# Reading an antibody interface with glutaredoxin-2

The target is mitochondrial glutaredoxin-2 from Hexacorallia, possibly a single domain of the full protein. Its site is a mostly helical surface, bordered by strand and loop residues, where charged side chains lie beside a hydrophobic patch.

Target sequence: MAAARAALSFVEKAIKSHNVVVFSKTTCPFCIMAKQTLSEAGIQKMQVYEIETREDGADIQEALKSLTGRSTVPNVFIKGTSIGGGSETAELYQSGRLTEMLQEQGIIK

The binder is an antibody Fv, made of a heavy variable domain (VH) and a light one (VL).

Starting design: VH: QVQLQESGPGLVKPSQTLSLTCSFSGFSLDDLLYGVGWIRQPSGKGLEWLAHITSLGFTHYNPSLKSRLTISKDTSKNQVSLKITSVTAADTAVYFCARRDYVSRSLDSWGQGTLVTVSS VL: DIQMTQSTSSLSASVGDRVTITCRASQSIGIDLNWYQQKPGKAVKLLIYWASKLESGVPSRFSGSGSGTDYTLTISSLQQEDFATYFCQQTDNMPYTFGQGTKLEIK

A model of the two together, with the target as the first chain:
């Protein structure tokens, strides 16, 4: 209960405090791809949490599952909105919709 | 002391939009541990999960109705609303709201339900 | 979507009987399985979460077991107030689907 509440609070603060948040694991190929895609879309500043390096990493993963329905990494947030994982990020970029979203939110250009 | 109560129109004509409100007490959507979900039950049938909204405002919808559903919250009023567009007789059901516990992912407190009939 | 199947739609029993209600998932859902009780005119009640954990205030005659795809709800000694409809629900993956329900009736 206390660990779950702390992890939910951590996720809330993270996604409210930063325009772009990526919950990630350092060796995950989809995580690497998502971060590269976000950089190619023009994002200069993203907050990355490598959850496997943290003592509370499992609690964060469970909090993300409960909040988003997604238990896997990467888990990507833009202006507090979940956009999904690596595949969803890549699809949004290839369609041009990621760039439009970032421009509308004032994150790029 | 957790209580939820649904309110709705009772009768809605086909093609109209059904609007439902869940008013609750004994918890707040300022608390990250809780959200509110909507479930329906057609007469003599099973339960169908429709949607839920988190304390952070994330919305999740049953894909079978996704294009017709909108869930929203008003945290200061302790209210959550659901809209269903373009209703048909298949939308006739008892509609429940329930508190979602984000640790267990269970619906741990339910309203009594409100009947909505779609009839011409 | 994960389909939840309660193979028995209706079950007759007497007060004092041991009753078992089953639920099967179309794919593994681990322990992300809840049980609910519905009585006419009453709010639906959570009985069991995480397949086997008893919700606070629920009588100890209720128990749940299972993991993976096969789950059971057991009432060790049926009471008059236990005649109701029972639903399982999975919460591993959205949409969070329910079983069709098992109605427990007086014999």
């Amino acid at each position: 209960m206390a660990a779950a509440r702390a992890a939910l609070s951590f996720v809330e603060k993270a996604i409210k405090s930063h325009n772009v948040v990526v919950f990630s694991k350092t060796t995950c190929p989809f995580c690497i791809m998502a971060k590269q895609t976000l950089s190619e879309a023009g994002i200069q500043k993203m907050q990355v949490y490598e959850i496997e390096t943290r003592e509370d990493g499992a609690d964060i993963q469970e909090a993300l599952k409960s909040l988003t329905g997604r238990s896997t990494v990467p888990n990507v947030f833009i202006k507090g909105t979940s956009i999904g994982g690596g595949s969803e990020t890549a699809e949004l970029y290839q369609s041009g919709r990621l760039t439009e979203m970032l421009q509308e939110q004032g994150i790029i250009k | 002391q957790v209580q939820l109560q649904e309110s709705g129109p009772g009768l809605v004509k086909p093609s109209q939009t059904l609007s439902l409100t869940c008013s609750f007490s004994g918890f707040s959507l300022d608390d990250l541990l809780y959200g509110v979900g909507w479930i329906r039950q057609p007469s003599g049938k099973g339960l169908e999960w429709l949607a839920h909204i988190t304390s952070l405002g994330f919305t999740h919808y049953n894909p079978s109705l996704k294009s017709r559903l909108t869930i929203s919250k008003d945290t200061s009023k302790n209210q959550v609303s659901l809209k269903i567009t373009s209703v048909t007789a298949a939308d006739t059901a008892v509609y429940f709201c329930a508190r979602r516990d984000y640790v267990s992912r269970s619906l741990d407190s339910w309203g009594q339900g409100t009947l909505v009939t779609v009839s011409s | 979507d994960i389909q939840m199947t309660q193979s028995t739609s209706s079950l007759s029993a007497s007060v004092g009987d041991r009753v078992t209600i089953t639920c099967r998932a179309s794919q593994s859902i681990g322990i992300d399985l809840n049980w609910y009780q519905q009585k006419p005119g009453k709010a639906v009640k959570l009985l069991i979460y995480w397949a086997s954990k008893l919700e606070s205030g629920v009588p100890s005659r209720f128990s749940g077991s299972g993991s993976g795809t096969d789950y059971t709800l057991t009432i060790s000694s049926l009471q008059q107030e236990d005649f109701a409809t029972y639903f399982c629900q999975q919460t591993d993956n959205m949409p969070y689907t329910f079983g069709q329900g098992t109605k427990l009736e007086i014999k």

All structures and binding changes here come from a model's assessment of each variant's interface, and none is measured. Each round makes one replacement in the working design, the best variant so far. Binder residues are marked VH or VL, and numbering runs sequentially along each chain, not by an antibody scheme.

## Round 1

Does the VH Y102→W variant show enhanced affinity over the starting design?

Prediction: No, predicted affinity is greatly diminished.

In CDR-H3, VH Y102 rests against target S66 and L67, and its backbone hydrogen-bonds to that serine. With tryptophan, the model finds no reliable placement for the binder, so new contacts cannot be read. The larger ring may not fit this close to the helix. Tyrosine stays.

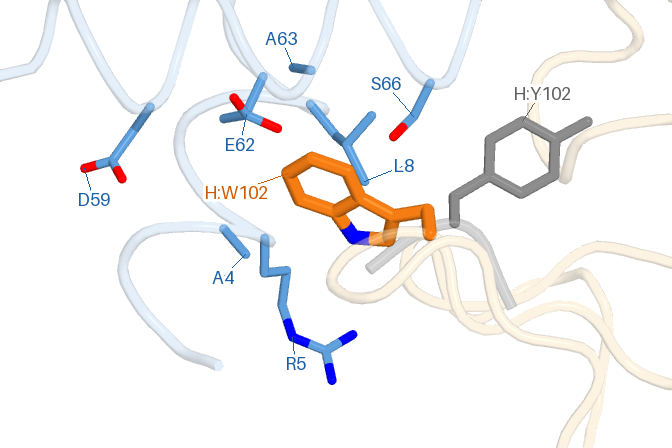
VH Y102→W near target L8, E62 and S66, with the old side chain gray, the new one orange and target residues blue. Throughout, dashed lines are the polar contacts of just the one model drawn; the text follows the consensus of the predictions, so the two can differ.

## Round 2

Does VH R105→M turn this into a better or a worse binder?

Prediction: A much worse binder, as modelled.

VH R105, also in CDR-H3, forms a salt bridge with target E62 and a hydrogen bond with target S66, and lies against target K65 despite their like charges. Methionine is long and flexible but offers neither the charge nor the hydrogen-bond donors, which probably explains why the complex becomes uncertain. Arginine is retained.

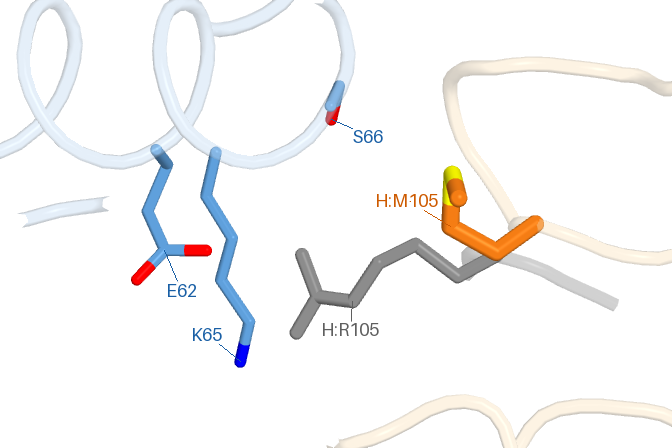
VH R105→M beside target E62, K65 and S66.

## Round 3

Does VL D32→Q improve binding to the target?

Prediction: No, it makes computed binding far worse.

VL D32 in CDR-L1 makes a salt bridge with target K65. Glutamine is polar, but longer and neutral, and the variant has no dependable pose. This suggests that the lysine needs a countercharge here. The replacement is dropped.

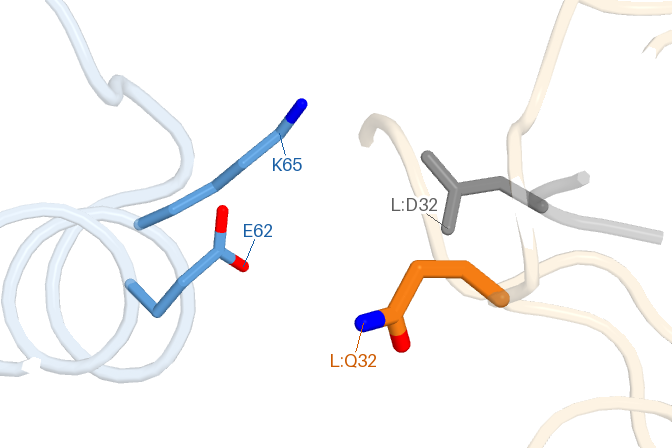
VL D32→Q beside target E62 and K65.

## Round 4

VH V103→K: good idea or bad idea for binding?

Prediction: Bad idea; expected binding drops sharply.

VH V103 in CDR-H3 makes a compact hydrophobic contact with target A4. Lysine brings a long, positive side chain toward a helix that already carries target R5. Crowding or repulsion could be responsible, but the modelled complex is too uncertain to distinguish them. Valine remains.

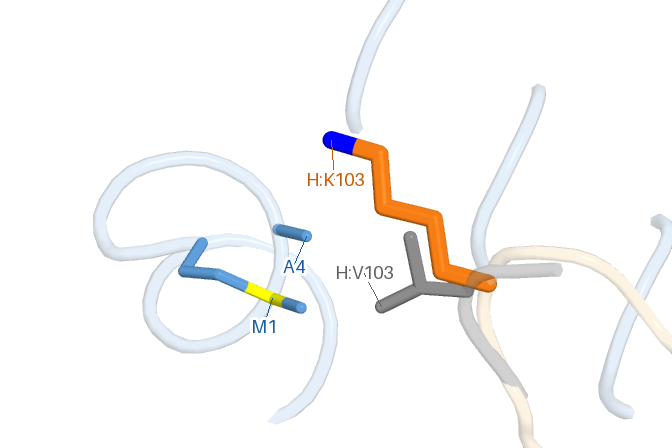
VH V103→K near target M1 and A4.

## Round 5

Would VH D31→N make the binder better?

Prediction: Probably not; it looks far worse.

VH D31 in CDR-H1 forms a salt bridge with target R5. Asparagine nearly preserves the shape while removing the charge, and the binder no longer docks convincingly. The likeliest reading is that this design depends on negative charge near that arginine. The aspartate is kept.

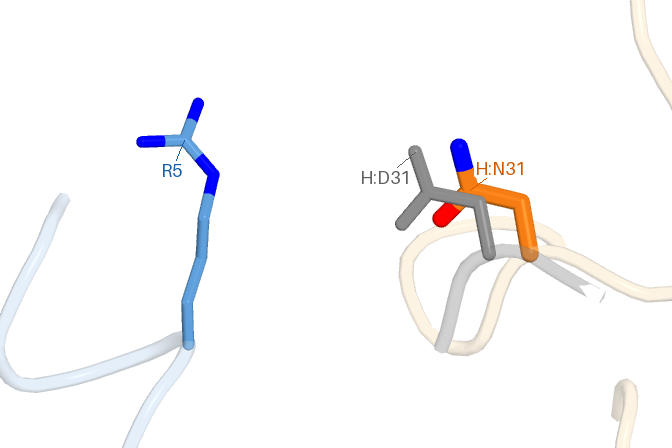
VH D31→N beside target R5.

## Round 6

Does binding get worse or better with the VH R105→E variant?

Prediction: Much worse, most likely.

Glutamate puts a negative charge where arginine pairs with target E62, and no trustworthy pose emerges. It might in principle attract target K65, but alongside the methionine result, this suggests that the bonds to target E62 and S66 matter more than relieving repulsion from the lysine. The working design is unchanged.

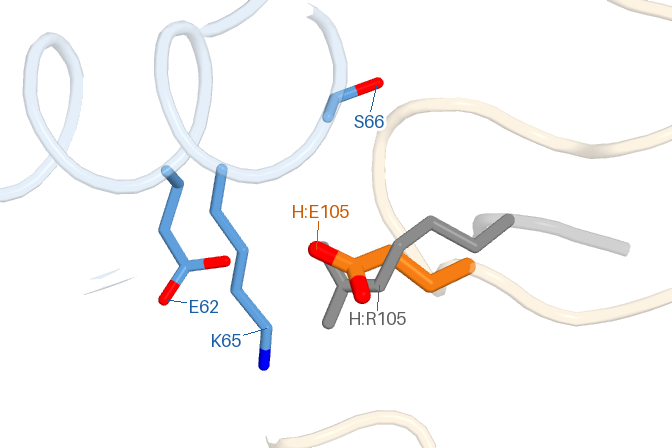
VH R105→E with target E62, K65 and S66.

## Round 7

Does the VL D92→R variant show enhanced affinity over the working design?

Prediction: No, modelled affinity is severely diminished.

VL D92 in CDR-L3 joins VL D32 in salt-bridging target K65. Arginine reverses the charge and adds bulk, plausibly turning attraction into repulsion, and the binder's position becomes unreliable. Both aspartates stay.

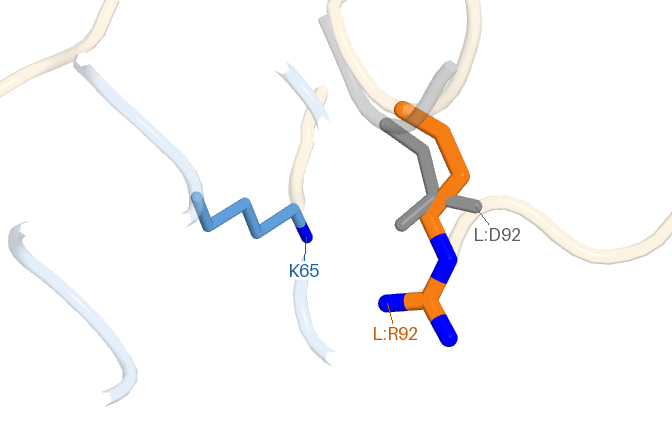
VL D92→R near target K65, with the variant laid onto the earlier design's pose.

## Round 8

Does VL M94→Q make this a better or a worse binder?

Prediction: Neither; predicted binding stays comparable.

VL M94 in CDR-L3 only grazes target G69, and glutamine does the same. Elsewhere, VH Y102 gains contact with target L8 while VH F58 loses contact with target T68. This peripheral position appears to tolerate a polar side chain of similar length, but with no gain, methionine stays.

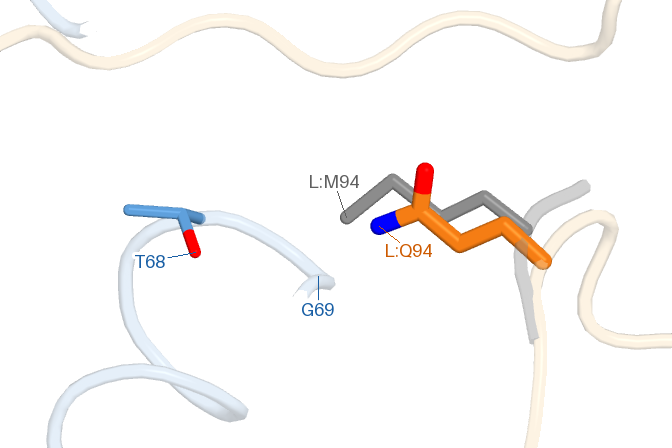
VL M94→Q near target T68 and G69.

## Round 9

Does VH L33→D improve binding to the target?

Prediction: Yes, computed binding improves.

VH L33 in CDR-H1 simply leans on target R5, whereas aspartate forms a salt bridge with it. VH D101 in CDR-H3 now pairs with the same arginine, so better charge matching is a plausible source of the gain. VH L56 also picks up target I15 and K16, while VH L32 loses target L8. VH L33→D enters the working design.

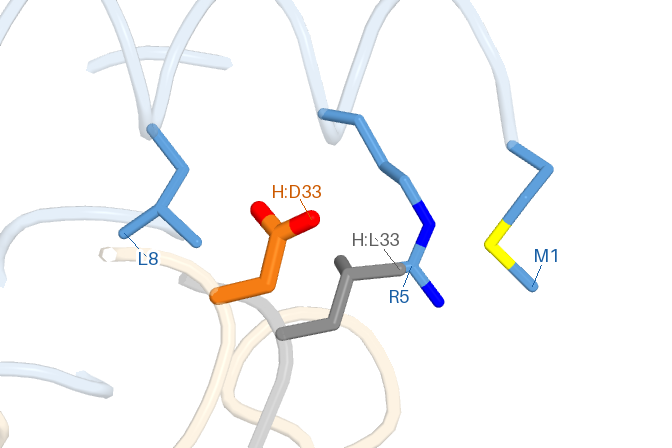
VH L33→D with target M1, R5 and L8.

## Round 10

Is VH F58→R a good idea or a bad idea for binding?

Prediction: A bad idea; modelled binding falls steeply.

In the working design, VH F58 of CDR-H2 nestles against target I15, F77 and G80. This largely nonpolar patch suits an aromatic ring and would probably do little to compensate for burying a charge. The arginine variant cannot be placed with confidence, and phenylalanine remains.

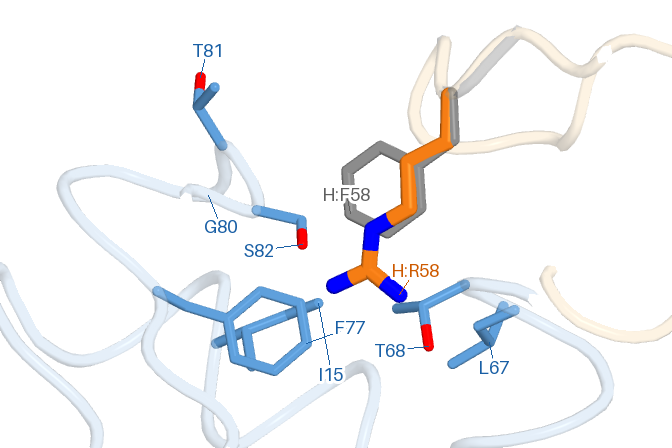
VH F58→R near target I15, L67, F77 and G80, with the variant overlaid on the earlier design's pose.

## Round 11

Would VL Y49→E make the binder better?

Prediction: Probably not; it looks much worse.

VL Y49 is a framework residue, yet it touches target M1. Glutamate exchanges a broad ring, a good partner for methionine, for a small charged group. The lost packing may matter, though the variant's pose is unresolved and this contact alone hardly explains so large a fall. Tyrosine is retained.

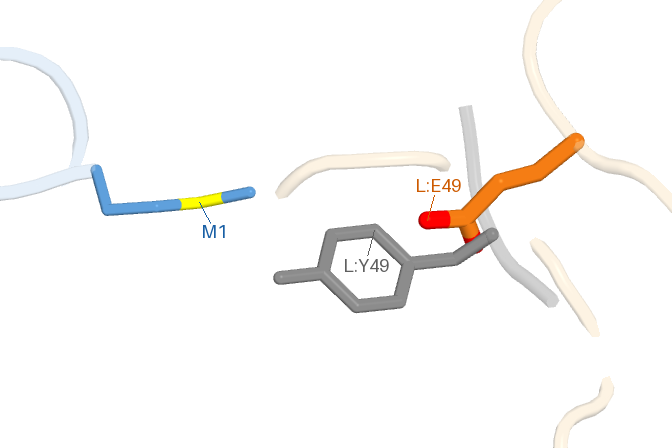
VL Y49→E beside target M1.

## Round 12

With VH H60→Y, does binding to the target get worse or better?

Prediction: Far worse, most likely.

VH H60 in CDR-H2 hydrogen-bonds to the backbone of target L67 and sits against target T68. A backbone partner has little freedom to adjust, so tyrosine's longer reach may overshoot it. The model settles on no credible complex, and histidine stays.

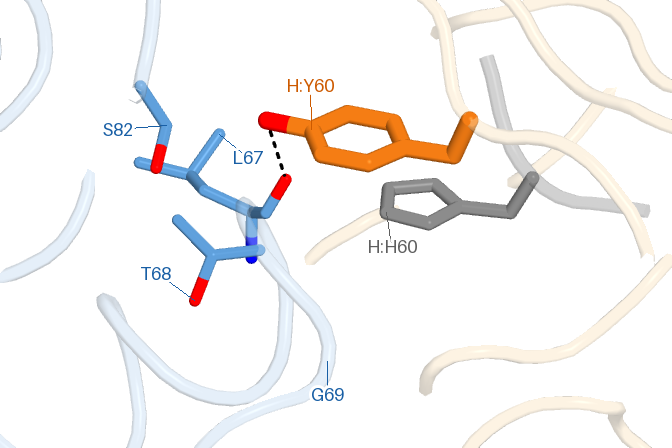
VH H60→Y near target L67, T68, G69 and S82.

## Round 13

Does the VH L32→V variant show enhanced affinity over the working design?

Prediction: Yes, predicted affinity is greatly enhanced.

Leucine at this CDR-H1 position touches target E12, while the shorter, beta-branched valine meets both target E12 and L8. VH L56 shifts from target I15 and K16 to target L67, VH Y102 settles against target S66, and VL D32 loses its unfavorable closeness to target E62. These scattered changes suggest that a smaller side chain lets the whole binder seat better. VH L32→V is carried forward with VH L33→D.

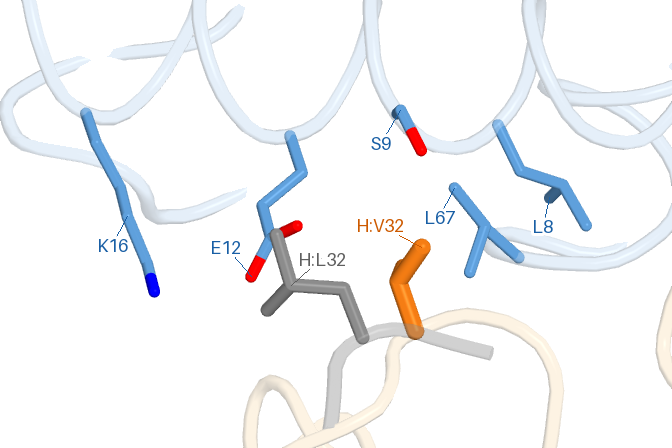
VH L32→V among target L8, S9, E12 and L67.

## Round 14

Is the binder better or worse with VH R105→K?

Prediction: A worse binder, by computation.

Lysine keeps the salt bridge to target E62 and the like charge near target K65. It gives up arginine's hydrogen bonds to target S66 and the target E62 backbone, as well as its packing against target K65. VL D32 also loses its salt bridge, and VH Y102 parts from target L67. Charge alone seems insufficient without arginine's branched hydrogen-bonding head, so arginine stays.

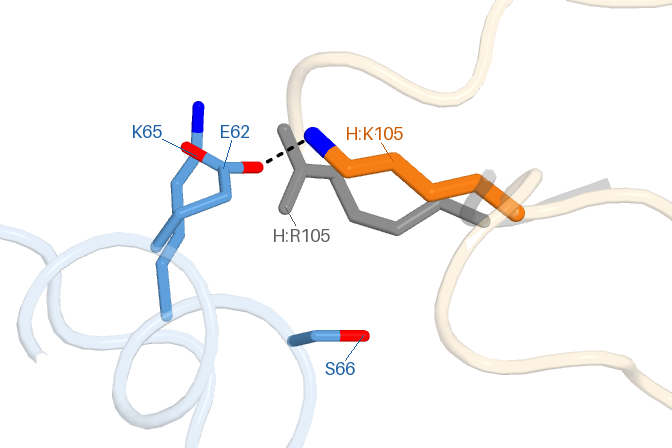
VH R105→K near target E62, K65 and S66.

## Round 15

Does VH L56→Y improve binding to the target?

Prediction: No, it makes expected binding far worse.

VH L56 in CDR-H2 lies against target E12 and L67. Tyrosine keeps both, reaches target I15 and K16, and hydrogen-bonds to the target E12 backbone. Meanwhile, VH R105 loses its hydrogen bond to the target E62 backbone. The richer local contacts do not explain the fall; perhaps the bulky ring disturbs the fit elsewhere. Leucine is kept.

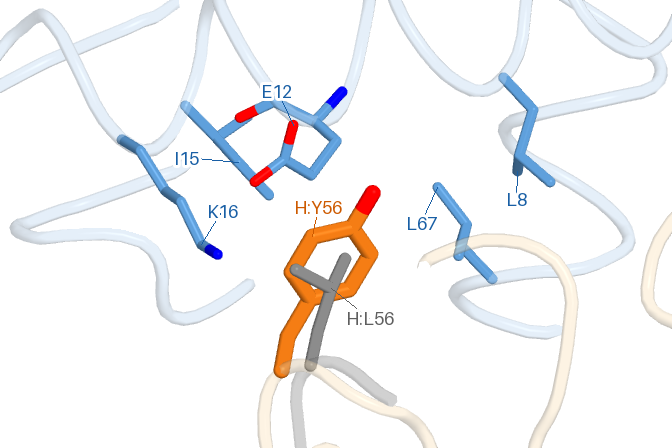
VH L56→Y among target E12, I15, K16 and L67.

## Round 16

VH R100→Q: good or bad for binding?

Prediction: Good; predicted affinity rises.

VH R100 in CDR-H3 hydrogen-bonds to the backbone of target S66, whereas glutamine makes no lasting contact with the target. VH V32 now reaches target L67 as VH Y102 leaves it, and VL M94 closes onto target G69. The benefit is presumably indirect, with less bulk or positive charge allowing neighboring loops to settle. VH R100→Q joins the working design.

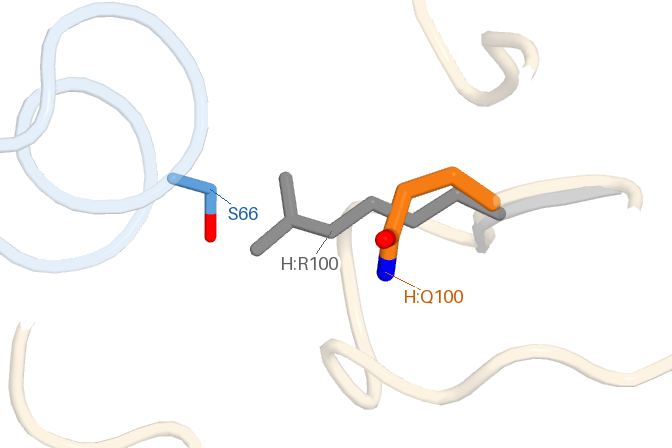
VH R100→Q near target S66.

## Round 17

Would VH L56→T make the binder better?

Prediction: Probably not; it looks worse.

Threonine still touches target E12 but loses leucine's contact with target L67. Being shorter and more polar, it probably covers the hydrophobic surface less well. Together with the tyrosine result, this points to a medium-sized nonpolar side chain, and leucine stays.

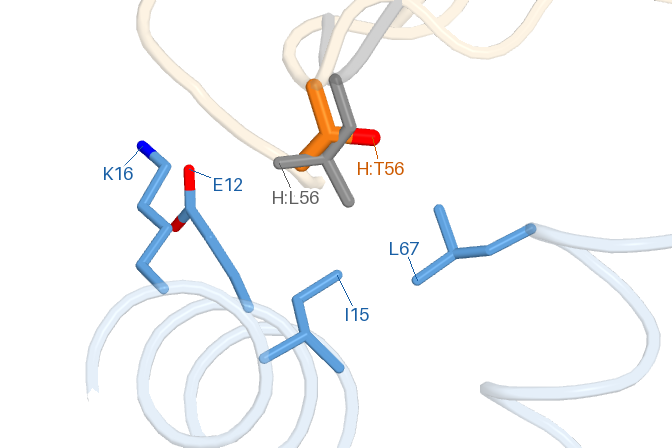
VH L56→T with target E12, I15, K16 and L67.

## The resulting design

The best design carries VH L32→V/L33→D/R100→Q. Its predicted binding is far better than that of the starting design, and its interface is modelled with confidence.

Final design: VH: QVQLQESGPGLVKPSQTLSLTCSFSGFSLDDVDYGVGWIRQPSGKGLEWLAHITSLGFTHYNPSLKSRLTISKDTSKNQVSLKITSVTAADTAVYFCARQDYVSRSLDSWGQGTLVTVSS VL: DIQMTQSTSSLSASVGDRVTITCRASQSIGIDLNWYQQKPGKAVKLLIYWASKLESGVPSRFSGSGSGTDYTLTISSLQQEDFATYFCQQTDNMPYTFGQGTKLEIK

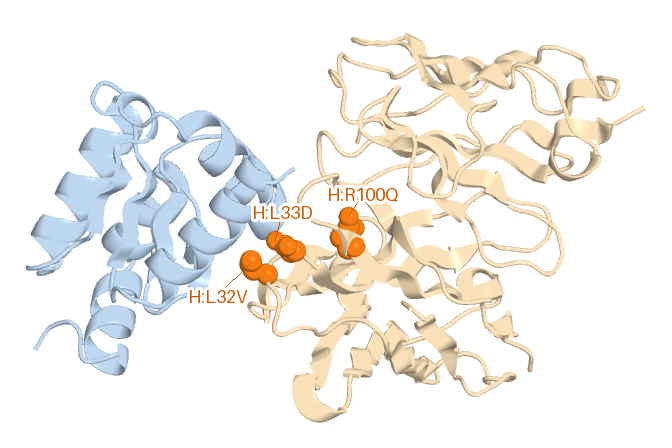
The whole final complex, with the target pale blue, the binder pale orange and the side chains that differ from the start as orange spheres.

## What this target wants from a binder

The predictions favor acidic partners for target R5 and K65. VH D33 and D101 pair with the arginine, and VL D32 and D92 with the lysine. VH D31 matters in the starting design, although its salt bridge is absent from the final interface. Facing target E62 and S66, arginine at VH 105 is preferred over lysine, and strongly over methionine or glutamate.

Around target L8, I15, L67 and F77, they favor nonpolar side chains of well-matched size: valine at VH 32, leucine at VH 56 and phenylalanine at VH 58. VH H60 and Y102 add hydrogen bonds to target L67 and S66, while VH V103 and VL Y49 cover the target's N-terminal end. At VH 100, glutamine is favored over arginine even without a direct contact.

The changes to avoid, on these predictions, are neutralizing or reversing the salt-bridging charges, putting charge at VH 58, VH 103 or VL 49, shortening VH 56 to threonine, and introducing larger rings at VH 56, 60 or 102.